# Redesigning a minibinder for a Corynebacterium MmcQ/YjbR family DNA-binding protein

Target sequence: MMDGSGIYAVARQRAGEMLGSQAQRPFGPDWEVFKVCGKVFLLLTAVTGQEQMIVKADPEDGQALRQQYPFIVPGYHMNKKHWVSVYPHGELQQQLIEELVTDSYRLVVEKLPRAQRPIYPEVLR

Starting binder, 66 residues: MTDFEETIAVMVNTVYLGLRRAGISKKESLRQARAYMERIAPNVTEKSAEEFLRAASAALDEIARQ

Predicted starting complex, target first:
Amino acid sequence: MMDGSGIYAVARQRAGEMLGSQAQRPFGPDWEVFKVCGKVFLLLTAVTGQEQMIVKADPEDGQALRQQYPFIVPGYHMNKKHWVSVYPHGELQQQLIEELVTDSYRLVVEKLPRAQRPIYPEVLR
Amino acid sequence: MTDFEETIAVMVNTVYLGLRRAGISKKESLRQARAYMERIAPNVTEKSAEEFLRAASAALDEIARQ
Repeated sequence: MMDGSGIYAVARQRAGEMLGSQAQRPFGPDWEVFKVCGKVFLLLTAVTGQEQMIVKADPEDGQALRQQYPFIVPGYHMNKKHWVSVYPHGELQQQLIEELVTDSYRLVVEKLPRAQRPIYPEVLR
Repeated sequence: MTDFEETIAVMVNTVYLGLRRAGISKKESLRQARAYMERIAPNVTEKSAEEFLRAASAALDEIARQ
């Protein structure tokens, strides 16, 4: 069972393991933002009263996730940007959180010019 | 769209969706999301603010049609 503090702990740990990842709170205490080379791949917040993590996903993967898991809902998905929100839930497993964070990081890194990518790209596979 | 603007758009979308899931009307949810955006990012232009709110509203309307 994954509660709100569990989502944050797992997401922070995995995001911190990603090469070049930096955590910031540029908008005060309500938002924790994780970036790689200036680009966001994970946000953590409870601004609406419930903890959630917000990650990028390919449109097709995001749609499949939302169909499979009631605790994964659409996030911002305009201007060719595709984000999903993940809420605490008894069926949310640690491994799923870790995969979503890693996949979001990979999507951001693969869009970077090669010279800007972290040195060990095979870690992203 | 800059990386900063994308982050604001995600945040505004998150706030708007949360208000709607809590049962707040569309009109009031847009008003509250705008007030929130103005508080956390006071230097965002009015044009960008309108675009972020429009995007959040359009995104949720699209989901509702499915």

The target offers a surface of strands bearing Ile54, Tyr76, Trp83 and several lysines, beside a loop carrying Phe27 and Trp31. The binder meets it mainly through helix 1, with help from helices 2 and 3. All structures and binding outcomes here are computational predictions, and none has been measured. Each variant is built on the running best and compared with it.

## M11F/A55G

What happens with phenylalanine in helix 1 and glycine in helix 3? The pair is predicted to destabilize the complex greatly. Binder Met11 originally lies against target Phe27 and Trp31, and Ala55 against target Met78, but the variant cannot be placed reliably. A rigid ring may fit poorly, or glycine may loosen its helix.

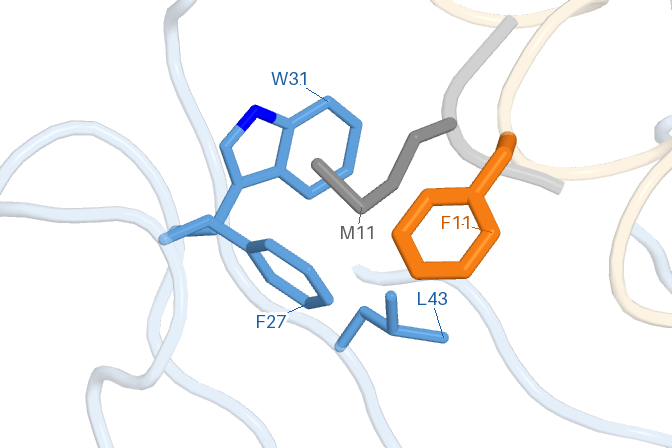
M11F overlaid on the earlier pose, with the old side chain gray, the new one orange, and target Phe27, Trp31 and Leu43 blue. In every panel, a dashed line is a polar contact in that particular model; the text goes by what most predictions agree on, which may be fewer bonds.

## M11R/A58P

How do arginine at 11 and proline in helix 3 fare? The predicted effect is strongly negative, and no dependable pose emerges. Arginine would bring charge to Met11's aromatic partners. Binder Ala58 has no lasting target contact, but proline could disrupt its helix.

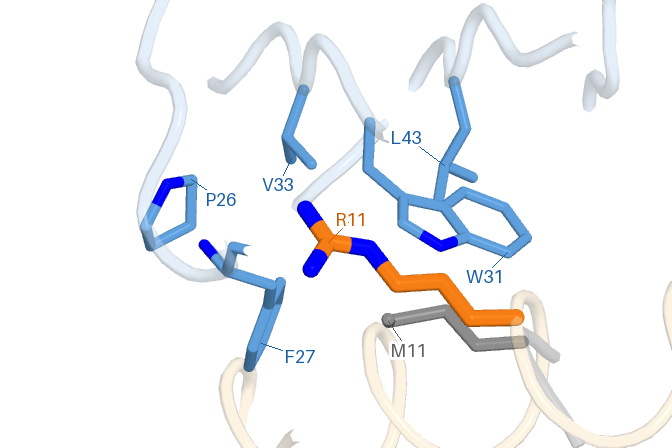
M11R overlaid on the earlier pose, near target Phe27, Trp31 and Leu43.

## I8F/T14N

Can helix 1 take phenylalanine at 8 and asparagine at 14? Together they are predicted to destabilize the complex severely, leaving its arrangement uncertain. Binder Ile8 originally touches target Phe27, and Thr14 meets target Trp31 and Ile54. Extra bulk or polarity could disturb these largely nonpolar contacts.

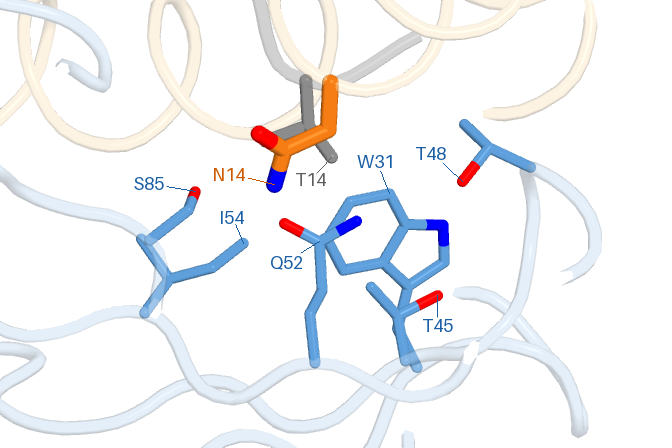
T14N overlaid on the earlier pose, near target Trp31, Gln52 and Ile54.

## E6K/A55Q

What follows a charge reversal in helix 1, with glutamine at 55? The predicted effect is large and negative, with no trustworthy pose. Binder Glu6 forms salt bridges with target Lys56 and Lys81 and a hydrogen bond to target Trp83. Lysine would probably be repelled there, though glutamine might also crowd target Met78.

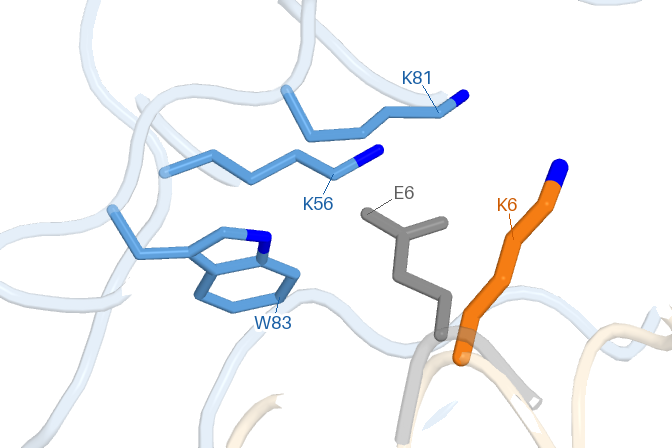
E6K overlaid on the earlier pose, near target Lys56, Lys81 and Trp83.

## A9S/V15H

What if two helix 1 positions become more polar? This is predicted to destabilize the complex. Binder residue 9 still meets target Tyr76, and residue 15 target Val47, so the polar replacements may simply suit these hydrophobic partners less well.

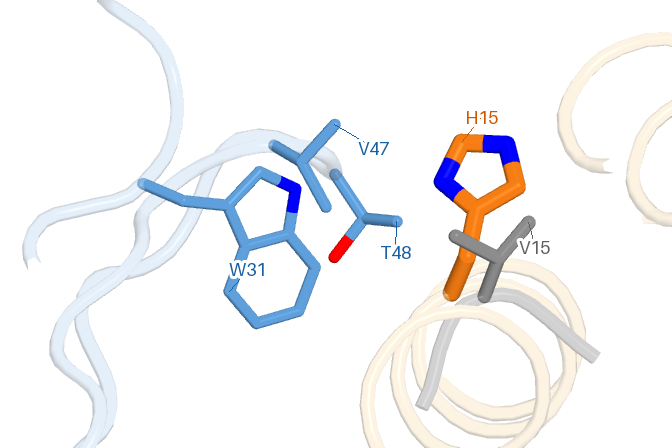
V15H beside target Trp31, Val47 and Thr48.

## N43Q/I63H

How about glutamine in helix 2 and histidine in helix 3? The predicted effect is positive, and this variant becomes the running best. Neither residue at binder position 43 holds a steady contact. His63 keeps target Pro74 and trades target His77 for Arg66, while contacts shift along helix 1. Neither substitution can take the credit alone.

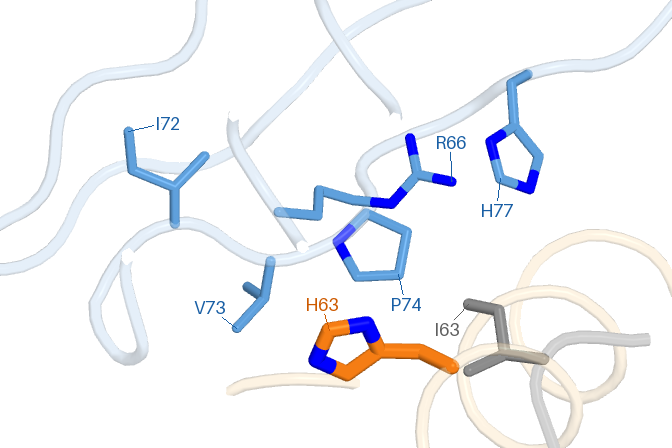
I63H beside target Arg66, Pro74 and His77.

## M11L/R21V

What do leucine at 11 and valine at 21 do in helix 1? Predicted stability hardly changes, and the running best stays. Binder Leu11 retains target Phe27 and Trp31, suggesting that it can stand in for methionine. Val21 loses arginine's contact with target Tyr87 at no evident net cost.

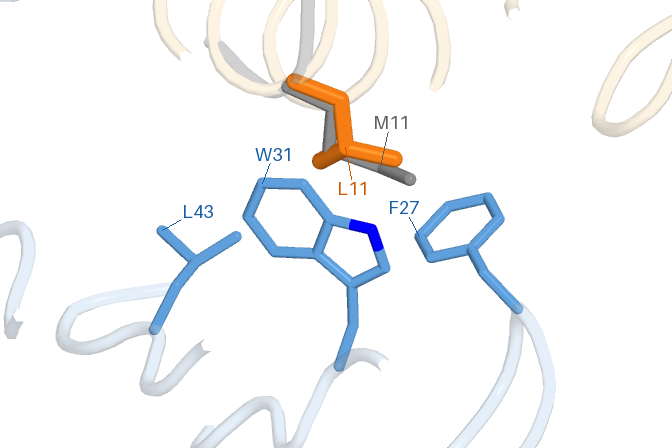
M11L beside target Phe27, Trp31 and Leu43.

## E6Q/A9I

Does a neutral amide at 6 combine well with isoleucine at 9? The pair is predicted to destabilize the complex sharply. Binder Gln6 still touches target Lys81, but the salt bridges and the hydrogen bond to target Trp83 disappear. Ile9 stays against target Tyr76. Lost charge is a likely cause, although added bulk may contribute.

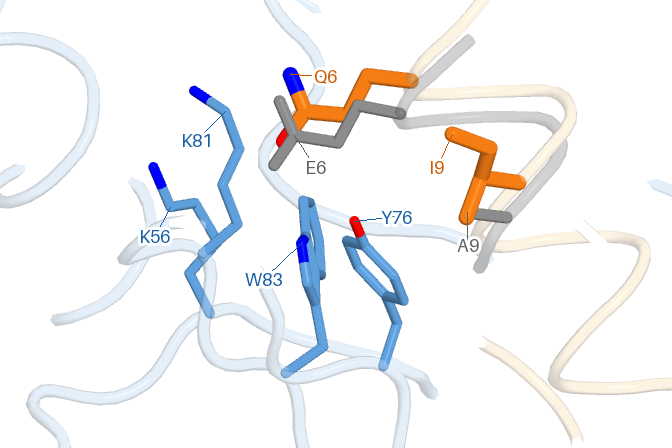
E6Q/A9I beside target Lys56, Tyr76, Lys81 and Trp83.

## V15E/G18A

How does helix 1 respond to glutamate at 15 and alanine at 18? The predicted effect is strongly negative, and the binder's placement becomes unreliable. Val15 only grazes target Trp31, Val47 and Thr48, and Gly18 target Thr48 and Tyr87. Such light contacts explain little, though partly burying a charge could be costly.

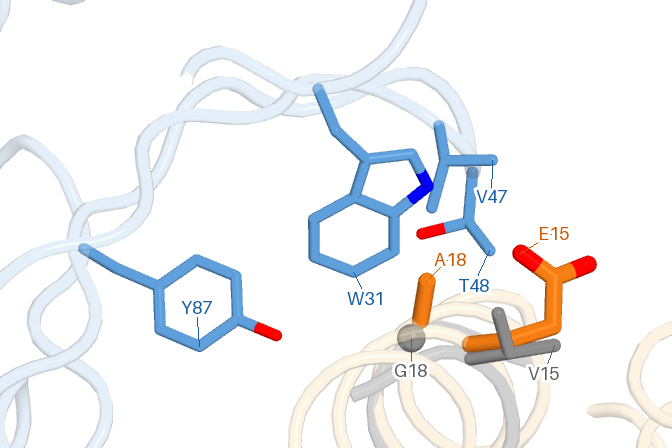
V15E/G18A overlaid on the earlier pose, near target Trp31, Val47, Thr48 and Tyr87.

## T14A

What comes of trimming binder Thr14 to alanine? This is predicted to stabilize the complex and is carried forward. Ala14 keeps target Trp31, and a backbone hydrogen bond replaces packing against target Gln52. Binder Leu19 also reaches target Thr48. A smaller residue that favors helices may let helix 1 settle more comfortably.

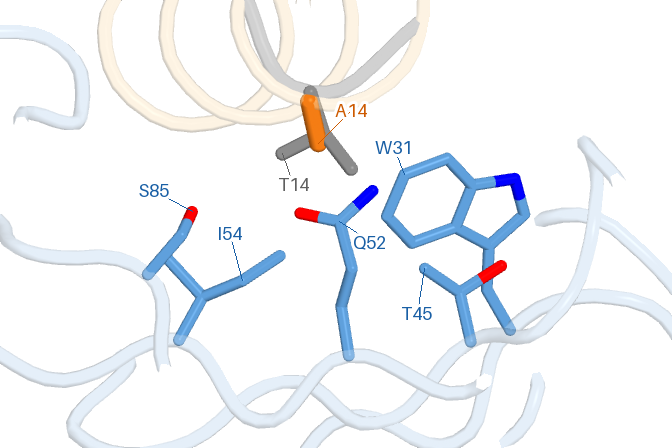
T14A beside target Trp31, Gln52 and Ile54.

## I8V/H63I

What if position 8 shrinks and 63 returns to isoleucine? The predicted effect is positive, so both substitutions join the running best. Each loses contact: Val8 only brushes target Phe27, and Ile63 leaves target Pro74. Elsewhere, binder Val10, Tyr36 and Val44 gain target Tyr76, Asp30 and Phe27, respectively. The benefit may come from the binder sitting differently.

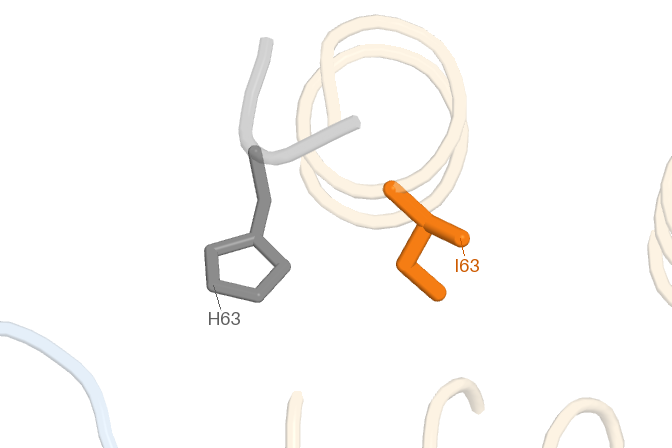
H63I with the old binder overlaid on the new pose and no target residue near enough to draw.

## Q43N

Does restoring asparagine in helix 2 matter? The predicted effect is about neutral, and Gln43 stays. Glutamine skims the target's loop, whereas asparagine rests on its Gly28. Binder Leu19 and Val44 lose contacts, perhaps offsetting that gain.

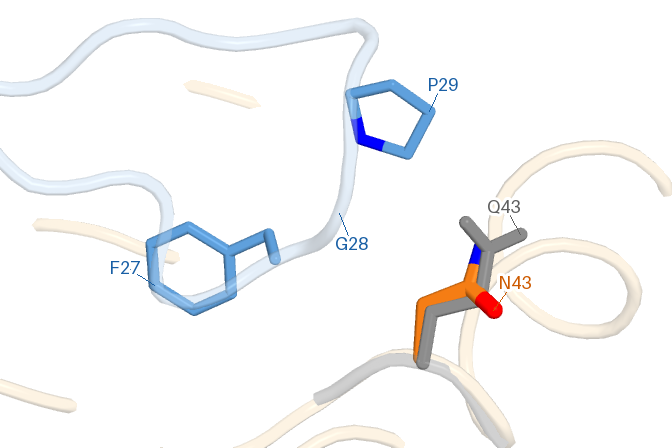
Q43N beside target Phe27, Gly28 and Pro29.

## M11I/Q43D

What about isoleucine at 11 with aspartate at 43? They are predicted to destabilize the complex greatly. Binder Ile11 still meets target Phe27 and Trp31, but Asp43 has no steady partner, and the links from Tyr36 to target Asp30 and Val44 to target Phe27 vanish. Either the new branching or the new charge could unsettle the fit against this loop.

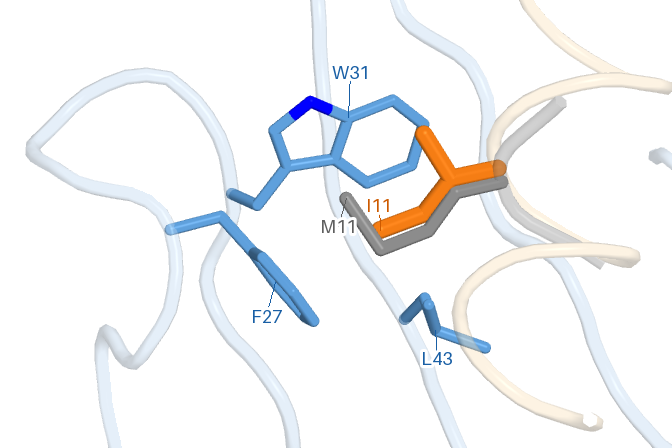
M11I beside target Phe27, Trp31 and Leu43.

## M11I/A14T

And isoleucine at 11 with threonine back at 14? Again the predicted effect is strongly negative. Ile11 keeps its aromatic partners, and Thr14 touches target Trp31 as well as alanine's partner, target Ile54, yet binder Met1, Val15 and Leu19 lose contacts. Isoleucine's branch near the backbone is a shared suspect, but this variant also undoes a favorable substitution.

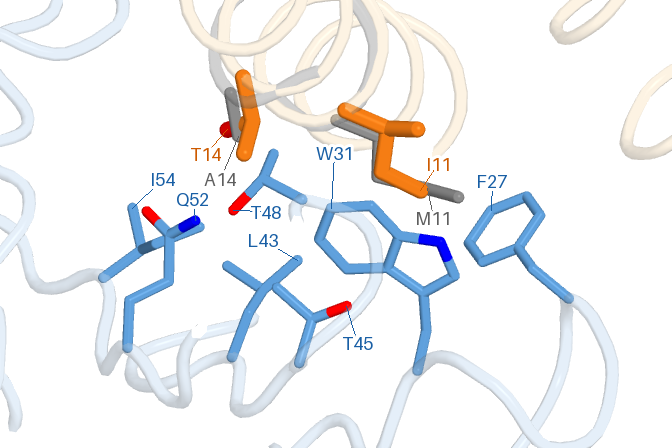
M11I/A14T beside target Phe27, Trp31, Gln52 and Ile54.

## E62A

What does shortening Glu62 in binder helix 3 change? Predicted stability is essentially level, and the running best is retained. Alanine gives up the contact with target Met78, which therefore seems to contribute little.

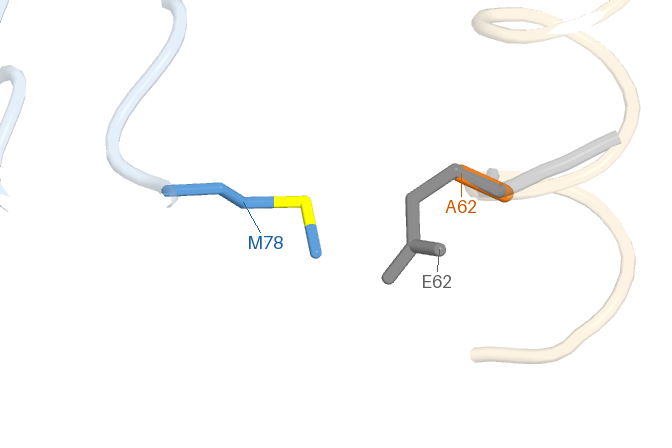
E62A beside target Met78.

## V10W/R21F

How do two new aromatic residues in helix 1 fare? They are predicted to destabilize the complex severely. Binder Val10 meets target Tyr76 and Trp83, whereas Trp10 spreads across target Val40, Leu43, Ile54, Lys56 and Trp83. Phe21 keeps target Tyr87 and adds target Val73. However, binder Asp3 and Glu6 lose their salt bridges to target Lys39 and Lys56, suggesting that the bulk displaces more valuable interactions.

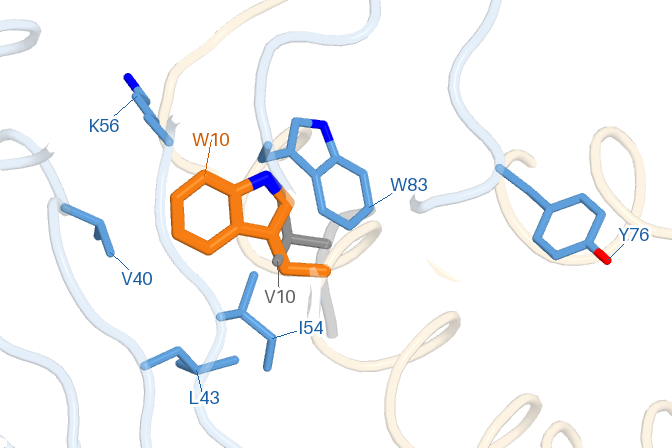
V10W beside target Leu43, Ile54, Lys56 and Trp83.

## E6L/R21Q

What results from leucine at 6 and glutamine at 21? The predicted effect is negative. Leu6 lies against target Tyr76 and Lys81 but cannot make glutamate's salt bridges or hydrogen bond, and Gln21 scarcely reaches arginine's partner, target Tyr87. Hydrophobic contact may repay part of the loss.

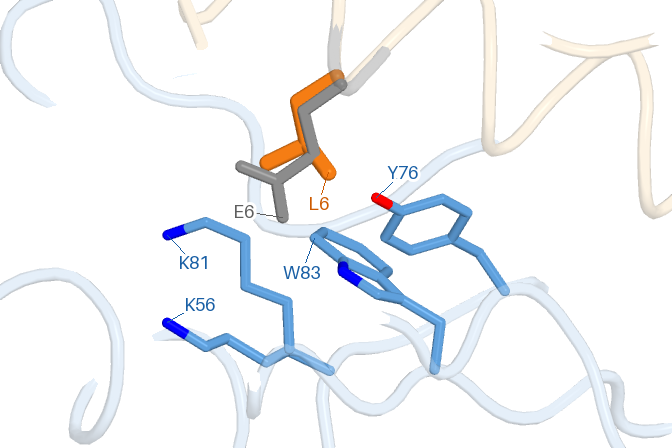
E6L beside target Lys56, Tyr76, Lys81 and Trp83.

## The final design: I8V/T14A/N43Q

The best design overall is: MTDFEETVAVMVNAVYLGLRRAGISKKESLRQARAYMERIAPQVTEKSAEEFLRAASAALDEIARQ

Together, its substitutions are predicted to stabilize the complex greatly relative to the start, and the interface is modelled with confidence.

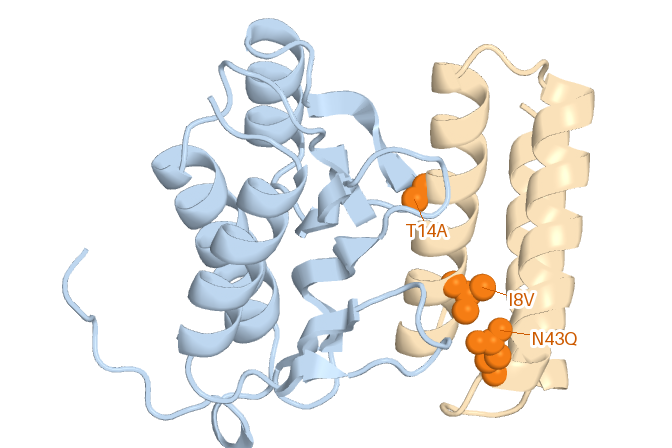
The final complex, with the target pale blue, the binder pale orange and the side chains that differ from the start as orange spheres.

The predictions favor a helix 1 that combines acidic anchors with compact hydrophobic side chains. Glu6 pairs with target Lys56, Lys81 and Trp83, and Asp3 with target Lys39. Ala9 and Val10 meet target Tyr76, while methionine, or apparently leucine, at 11 fits target Phe27 and Trp31. Alanine is preferred to threonine at 14, the only gain traced to a single substitution, and nonpolar Val15 suits the surface beside target Trp31. Binder Phe4, Tyr36, Val44 and Phe52 also engage the target's aromatic loop, though they are never varied.

Binder positions 21, 62 and 63 appear more forgiving, and 43 accepts either amide. The predictions disfavor removing the negative charge at 6, bulk at 10, phenylalanine, arginine or isoleucine at 11, polar residues at 15, and helix breakers in helix 3, although each warning rests on paired substitutions. They favor a snug fit that preserves the salt bridges over extra contact for its own sake.